Client: My target is an AfsR/SARP family transcriptional regulator from Streptomyces, possibly just one domain of it. The binder is a nanobody, numbered sequentially along its chain.

Target: MLADALSSAADLALQLHQYGDAVRLCEQATAIDPLREVAWRVRMRAANALGDDDGVLTAFQGCETALARIDATPSPSTRKLLKQLQR

Starting nanobody: QVQLVESGGGLVQAGGSLRLSCAASGFTFSDAFMYWYRQAPGKEREWVAAIDGDGSTTRYADSVKGRFTISRDNAKNTVYLQMNSLKPEDTAVYYCNVFTEVSGGYFEDYWGQGTQVTVSA

Predicted complex (target, then binder):
């Protein structure tokens, strides 16, 4: 699936400290499949690595908004990540 | 411009079946998550089912699990909702939906005109 491939590439870019590429790839993934939480988590980590605290929160809120459409909320992994990145 | 056109609704007795279709155009259909919602008179619109772009991931509201199946045919740009074991509580207008992020947490929604499903006791 394209969204899975984009998310995996973004995570690799993040691991390689290519934060701009990671953000760009995650934004493409969440545009295609806004329910894929792994892509939102990579966006949060990339924003954090760039020192963009607003970007971390915006990514989390985007995840919340997308999941609410199907009566769901962010997973424990995503909520835990927000707490970690905010402290 | 995005267009979504639902069809296949009608009157059916409880326990019966219907298959809804949604013909889509104006976007790259095979990339997009597609959704079904429904709205009964006097009630809020509620989510029913979702399917990802290649059909490998499906999700359902608890109220329809085991009875409804979402599917898609990317060659025909069409998403389907097979509804089995219908109950009077399933009576609603059914809507096809796509939504996508356009920037920084903003989403655009596109809706069809809806198709009426009426389930008689």
């Amino acid at each position: 699936m394209l969204a899975d491939a984009l998310s995996s590439a973004a995570d690799l870019a993040l691991q390689l400290h290519q934060y701009g590429d990671a953000v760009r790839l995650c934004e493409q993934a969440t545009a295609i499949d806004p329910l894929r939480e792994v892509a939102w988590r990579v966006r949060m980590r990339a924003a954090n690595a760039l020192g963009d605290d607003d970007g971390v929160l915006t990514a989390f809120q985007g995840c919340e908004t997308a999941l609410a459409r199907i009566d769901a909320t962010p997973s424990p992994s995503t909520r835990k990540l927000l707490k970690q990145l905010q402290r | 411009q995005v267009q979504l056109v639902e069809s296949g609704g009608g009157l059916v007795q409880a326990g019966g079946s219907l298959r809804l279709s949604c013909a889509a155009s104006g976007f790259t259909f095979s990339d997009a998550f597609m959704y079904w919602y429904r709205q009964a008179p006097g009630k809020e619109r509620e989510w029913v089912a979702a399917i990802d772009g290649d059909g490998s991931t499906t999700r359902y509201a608890d109220s329809v699990k085991g009875r409804f199946t979402i599917s898609r045919d990317n060659a025909k740009n069409t998403v389907y909702l097979q509804m089995n074991s219908l109950k009077p509580e399933d009576t609603a207008v059914y809507y096809c939906n796509v939504f996508t992020e356009v920037s920084g947490g903003y989403f655009e929604d596109y809706w069809g005109q809806g198709t009426q499903v009426t389930v008689s006791a």

What is the site like?

Consultant: It spans helices and loops. The target offers nonpolar surface at I32, P34, L35, W40, A66 and I70, with charges at D4, D33, R36, R43 and R69. All structures and outcomes here are computed, with no experimental check.

Client: Does D52->R in CDR2 leave affinity intact?

Consultant: Predicted affinity actually increases, making this the working design. The aspartate only grazes the target. Arginine rests on target M1 and forms salt bridges with D4 and D33, apparently outweighing repulsion from nearby R36.

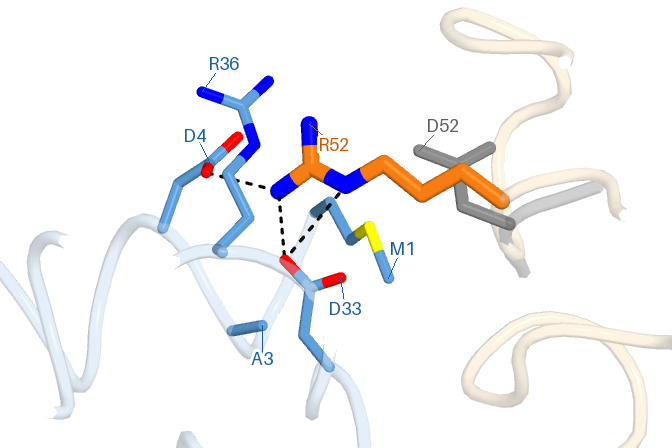
D52->R near target M1, D4, D33 and R36, with the old side chain gray, the new orange and target residues blue. Dashes in these pictures mark polar contacts in a single prediction; some don't hold up in repeat predictions, and the text doesn't count them.

Client: Does the CDR1 variant with A32->Y and F33->Y retain less affinity?

Consultant: No, it is predicted to hold more, and both swaps stay. Y32 packs against target I32, which alanine hardly reaches, while Y33 keeps the contacts with target D33 and L35. The added packing may explain the gain, though neither swap is tested alone.

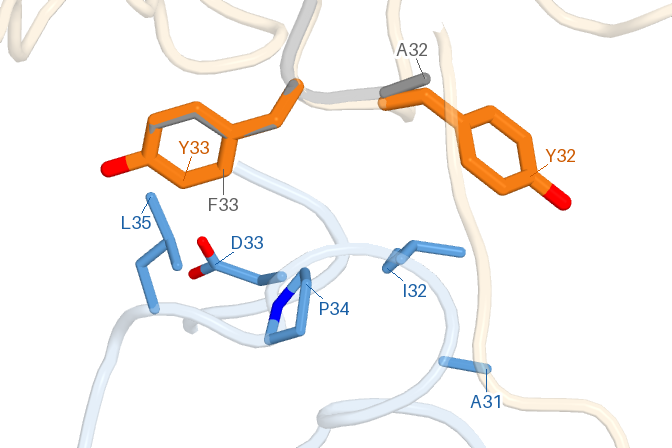
A32->Y and F33->Y beside target I32, D33 and L35.

Client: Assess whether A50->F in CDR2, with N97->M and T100->I in CDR3, damages binding.

Consultant: It does; modelled binding suffers badly. F50 gains packing on target L35 and I70, but isoleucine cannot keep T100's hydrogen bond to the target's A31 backbone. Position 97 still only skims target R69, and framework Y37 loses a hydrogen bond to that arginine. Any of the three could be responsible.

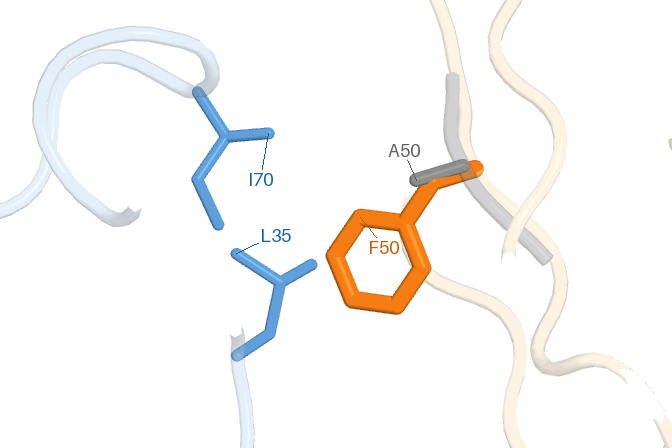
A50->F beside target L35 and I70.

Client: Where does Y32->E with R52->S land against the working design?

Consultant: Far below it in the predictions, with no reliable binding pose. The swaps remove the ring on target I32 and the arginine pairing with D4 and D33, plausibly costing two anchors at once.

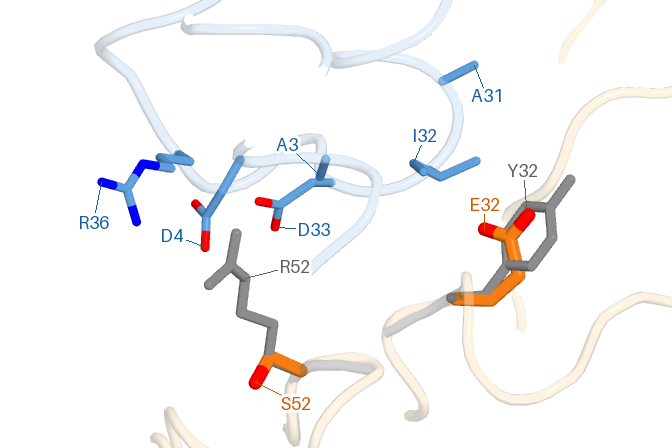
Y32->E and R52->S laid onto the earlier pose, near target D4, I32 and D33.

Client: Do Y32->D, Y35->F and F99->Y leave affinity intact?

Consultant: No, predicted affinity drops sharply, and the pose is uncertain. In the working design, Y32 covers target I32, Y35 covers L35 and I70, and F99 meets P34, A66 and R69. Aspartate seems a poor partner for isoleucine, but either hydroxyl change could matter too.

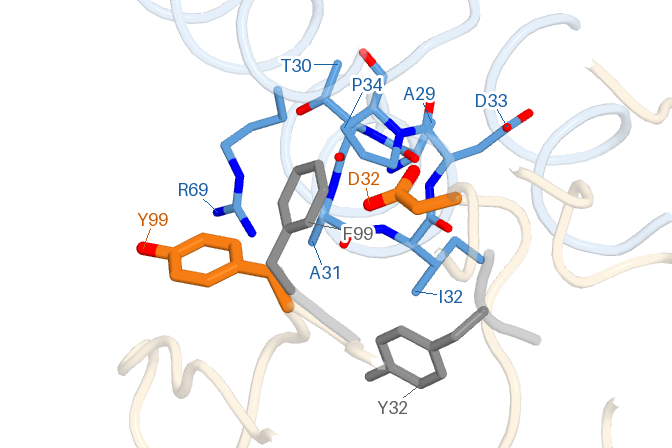
Y32->D and F99->Y laid onto the earlier pose, near target I32, P34 and R69.

Client: Does the variant with Y32->S and Y33->H retain less affinity?

Consultant: Yes, far less is expected, and no dependable pose emerges. Smaller, more polar side chains probably give poorer cover to target I32, D33 and L35, where the tyrosines lie.

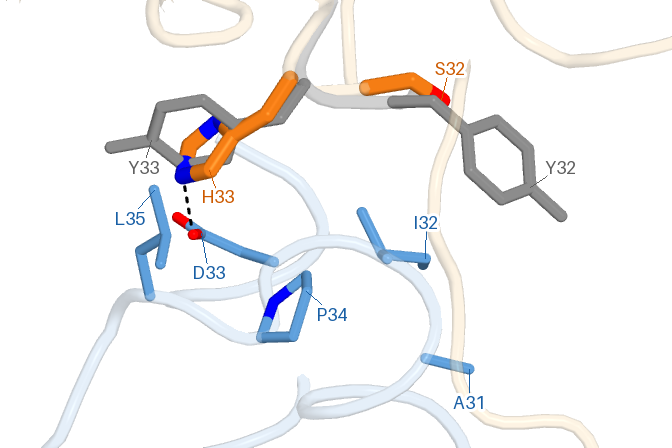
Y32->S and Y33->H near target I32, D33 and L35.

Client: Assess whether F107->Y in CDR3 damages binding.

Consultant: It does; predicted binding suffers heavily. Phenylalanine nestles against target W40, T65 and A66, whereas tyrosine ends up on A31, and binder Y37, T100 and E101 each lose a hydrogen bond. The hydroxyl is the only difference, so this largely nonpolar patch seems to accommodate it poorly.

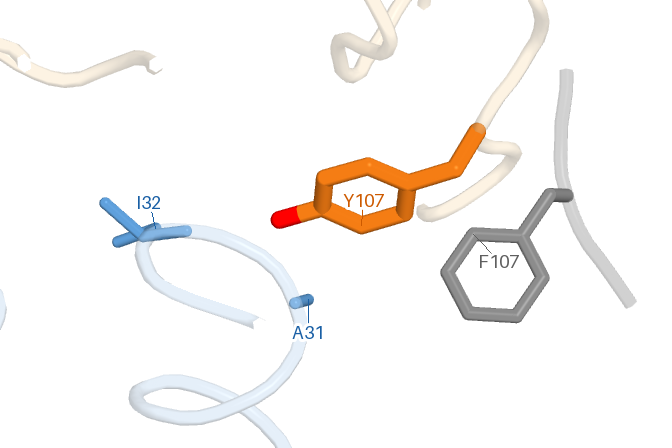
F107->Y near target A31 and I32, with the old binder laid onto the new pose.

Client: Where does R52->N with F107->Y land?

Consultant: Far below the working design, as computed. Y107 now touches target T65 and hydrogen-bonds to the G62 backbone, but leaves W40 and A66. Neutral, shorter N52 gives up both salt bridges without finding a lasting contact.

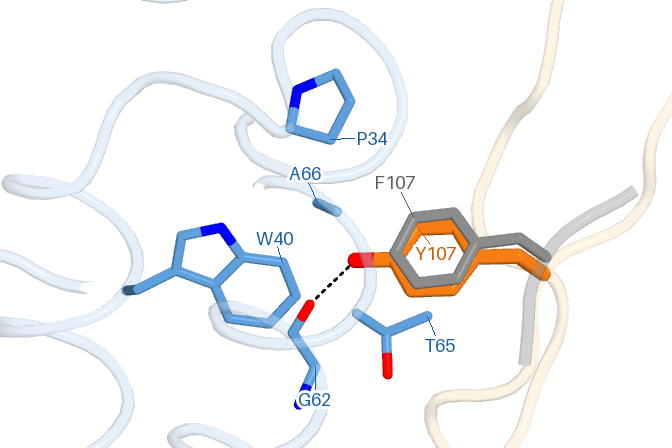
F107->Y among target W40, G62, T65 and A66.

Client: Do Y33->K and D54->L leave affinity intact?

Consultant: No, predicted affinity plunges, with no trustworthy pose. Leucine removes a negative charge near target D4, while lysine replaces the ring on target D33 and L35. Without a pose, the cause stays unclear.

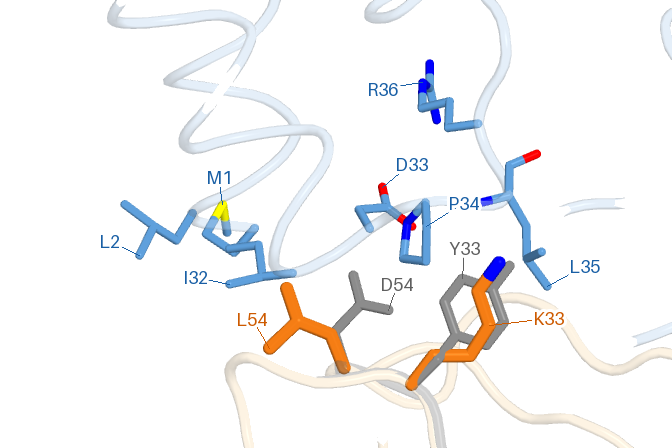
Y33->K and D54->L laid onto the earlier pose, near target M1, D33 and L35.

Client: Does the variant with Y33->V, E101->M and S103->D retain less affinity?

Consultant: No, it is predicted to hold more and becomes the working design. In CDR3, E101's hydrogen bond to target T30 and salt bridge to R43 give way to methionine packing across P34, W40, T65 and A66, displacing some of binder F107's contacts. D103, where serine had no regular partner, takes over the R43 bridge despite lying near the target's acidic E27. V33 keeps contact with target D33 and makes a backbone hydrogen bond with I32. Methionine looks well suited to the greasy patch, but the credit cannot be divided.

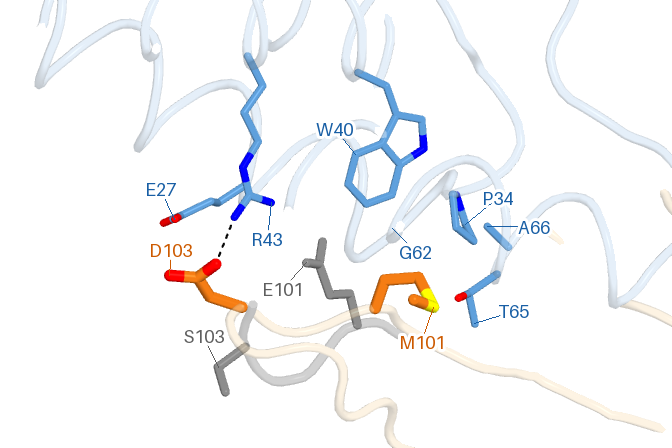
E101->M and S103->D among target E27, P34, W40, R43, T65 and A66.

Client: Assess whether S30->T with F107->I damages binding.

Consultant: It doesn't; modelled binding improves, and both swaps carry forward. F107 by now only brushes target T65 and R69, while isoleucine packs against both, perhaps fitting better beside binder M101. Position 30 makes no consistent contact either way, though an indirect effect is possible.

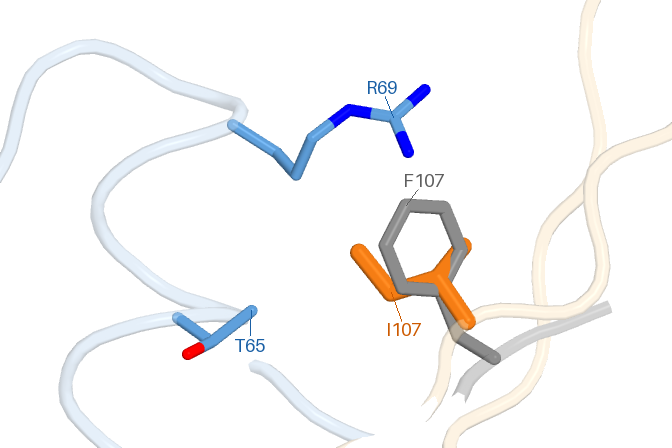
F107->I beside target T65 and R69.

Client: Where does D31->A in CDR1 land?

Consultant: On par in the predictions, so the working design keeps D31. Alanine gives up packing on target L2 and just grazes I32, while binder T100 regains its hydrogen bond to target A31. The aspartate appears dispensable.

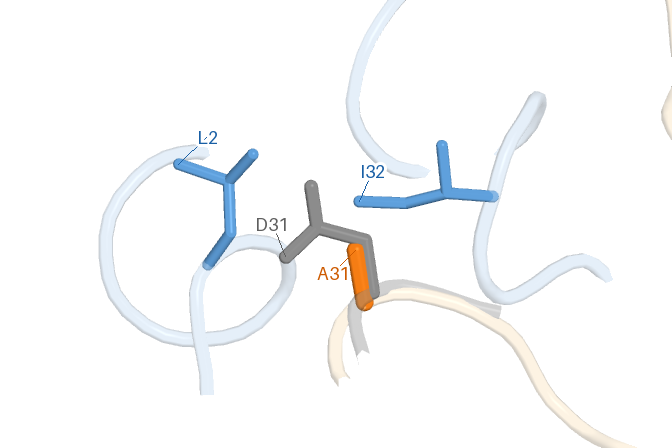
D31->A near target L2 and I32.

Client: Do D54->Y and T100->M leave affinity intact?

Consultant: No, predicted affinity drops. Position 54 still rests on target M1, and position 100 still hardly reaches A31. Binder F99 picks up target A66 while I107 loses R69. These small shifts don't clearly explain the decline.

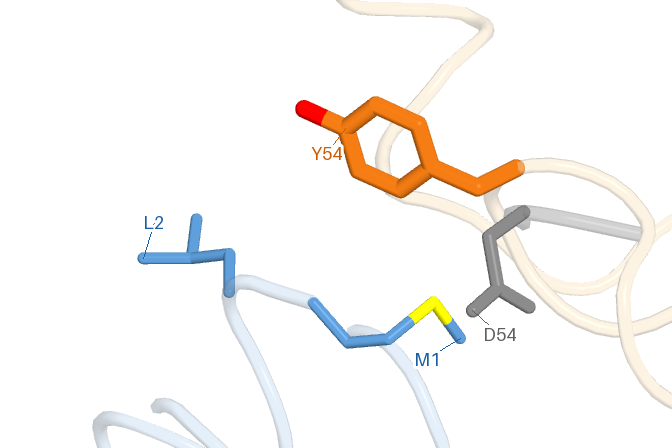
D54->Y beside target M1 and L2.

Client: Does the variant with G104->S and I107->K retain less affinity?

Consultant: Yes, much less is expected. Lysine leaves target T65 and R69 for A31 and sits near R43, where like charges probably repel. S104 loses glycine's faint contacts, and binder Y35 and F99 slip off target L35 and P34.

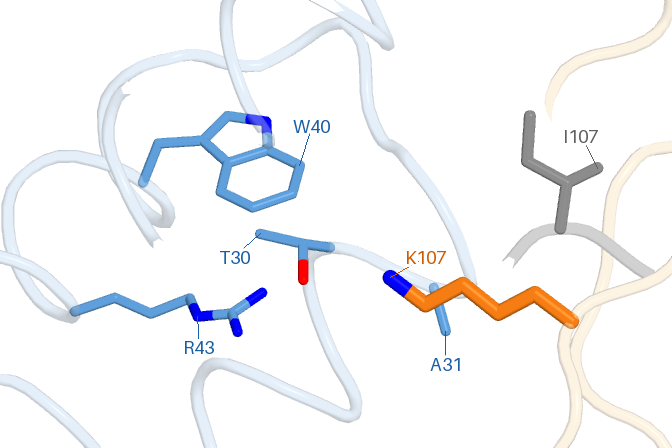
I107->K near target A31 and R43, with the old binder laid onto the new pose.

Client: Assess whether V33->F with I107->F damages binding.

Consultant: It does; predicted binding suffers. The rings add contacts with target L35 and A66 respectively, but binder M101 loses target P34. Both are starting residues, so the extra bulk may be awkward only in this revised interface.

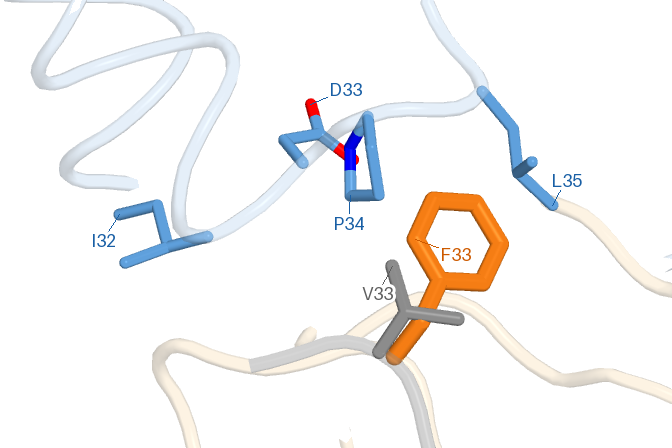
V33->F beside target D33 and L35.

Client: Where do Y32->K, Y35->A and G105->L land?

Consultant: Below the working design, as modelled. K32 still lies against target I32, and position 105 merely trades a light touch on T65 for one on T58. Alanine abandons target L35 and I70, a plausible cost, but binder R52 also loses its bridge to target D4, and M101 its backbone hydrogen bond to A31.

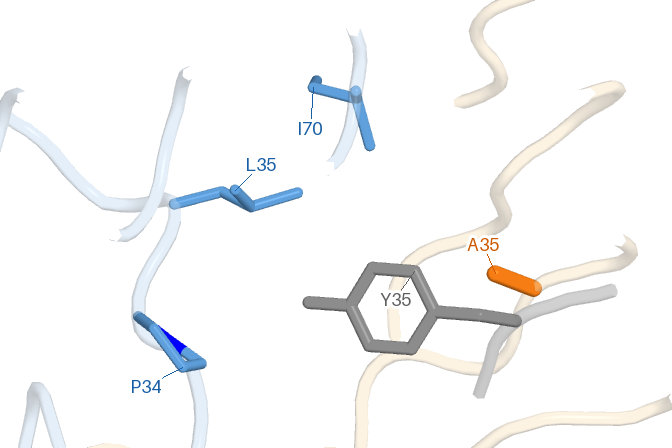
Y35->A near target L35 and I70.

Client: Does N97->E leave affinity intact?

Consultant: No, predicted affinity falls steeply. Glutamate forms a salt bridge with target R69, which asparagine only skims, but the pose shifts. Binder Y35 leaves target L35, F99 leaves P34, and M101 loses its backbone bond to A31. The new charge pair seems to come at the expense of the wider fit.

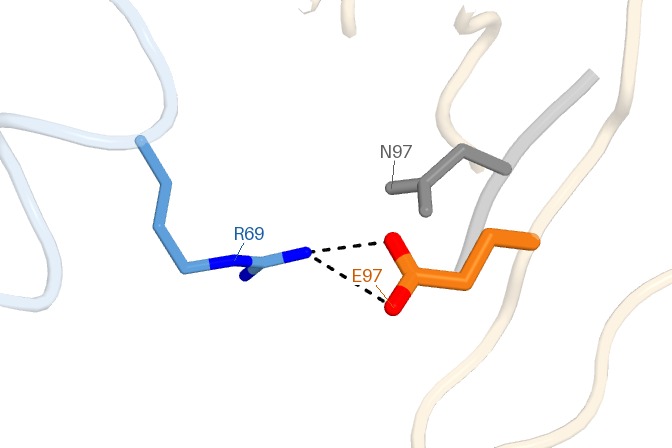
N97->E beside target R69.

Client: Does the variant with F99->A and M101->E retain less affinity?

Consultant: Yes, far less is predicted. Alanine forfeits the ring's packing on target P34 and R69. Glutamate recovers its bonds to target T30 and R43 and keeps W40, but uncovers P34, G62, T65 and A66. The polar gains apparently cannot repay the lost packing.

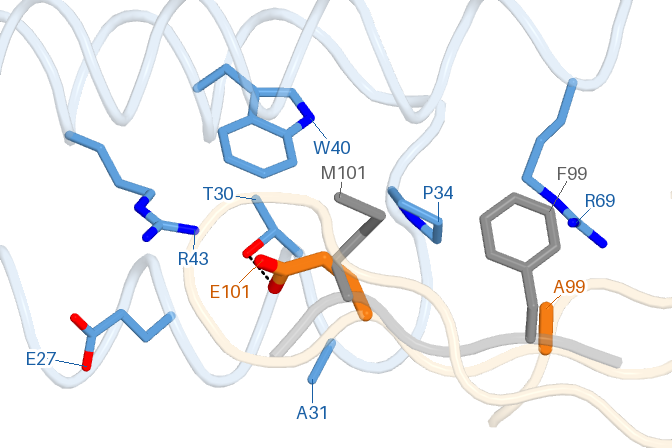
F99->A and M101->E among target T30, P34, W40, R43 and R69.

Client: Which design is best overall?

Consultant: The one from round eleven, predicted to bind far better than the start, with a confidently modelled interface. It carries S30->T, A32->Y, F33->V, D52->R, E101->M, S103->D and F107->I.

Final nanobody: QVQLVESGGGLVQAGGSLRLSCAASGFTFTDYVMYWYRQAPGKEREWVAAIRGDGSTTRYADSVKGRFTISRDNAKNTVYLQMNSLKPEDTAVYYCNVFTMVDGGYIEDYWGQGTQVTVSA

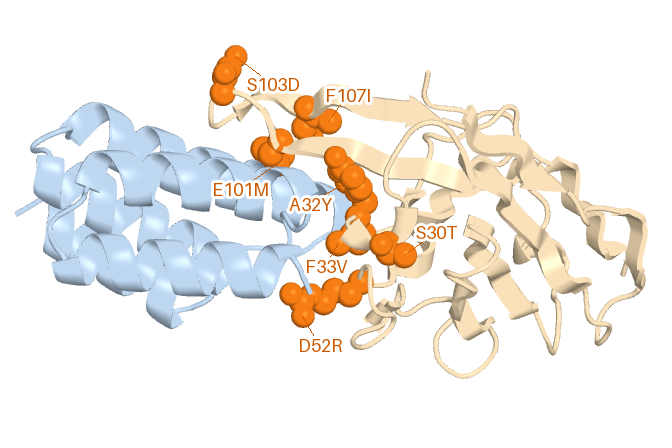
The final complex, target pale blue and binder pale orange, with side chains that differ from the start as orange spheres.

Client: What does this target want from a binder?

Consultant: The predictions favor broad packing flanked by charge pairs. In CDR3, that means flexible, nonpolar M101 across target P34, W40, T65 and A66, aromatic F99 on P34 and R69, and branched I107 on T65 and R69. In CDR1, it means Y32 on target I32, compact V33 on D33, and Y35 on L35 and I70, with binder W47 and R59 also covering I70. A long positive side chain at 52 pairs with target D4 and D33, while binder Y37 and D109 hold R69.

They disfavor tyrosine at 107 and glutamate at 97, each costly alone. With less certainty, since these come in combinations, they also disfavor lysine at 107, small polar or acidic residues at 32, and alanine at 35 or 99. A new contact seems to help only when the surrounding fit survives.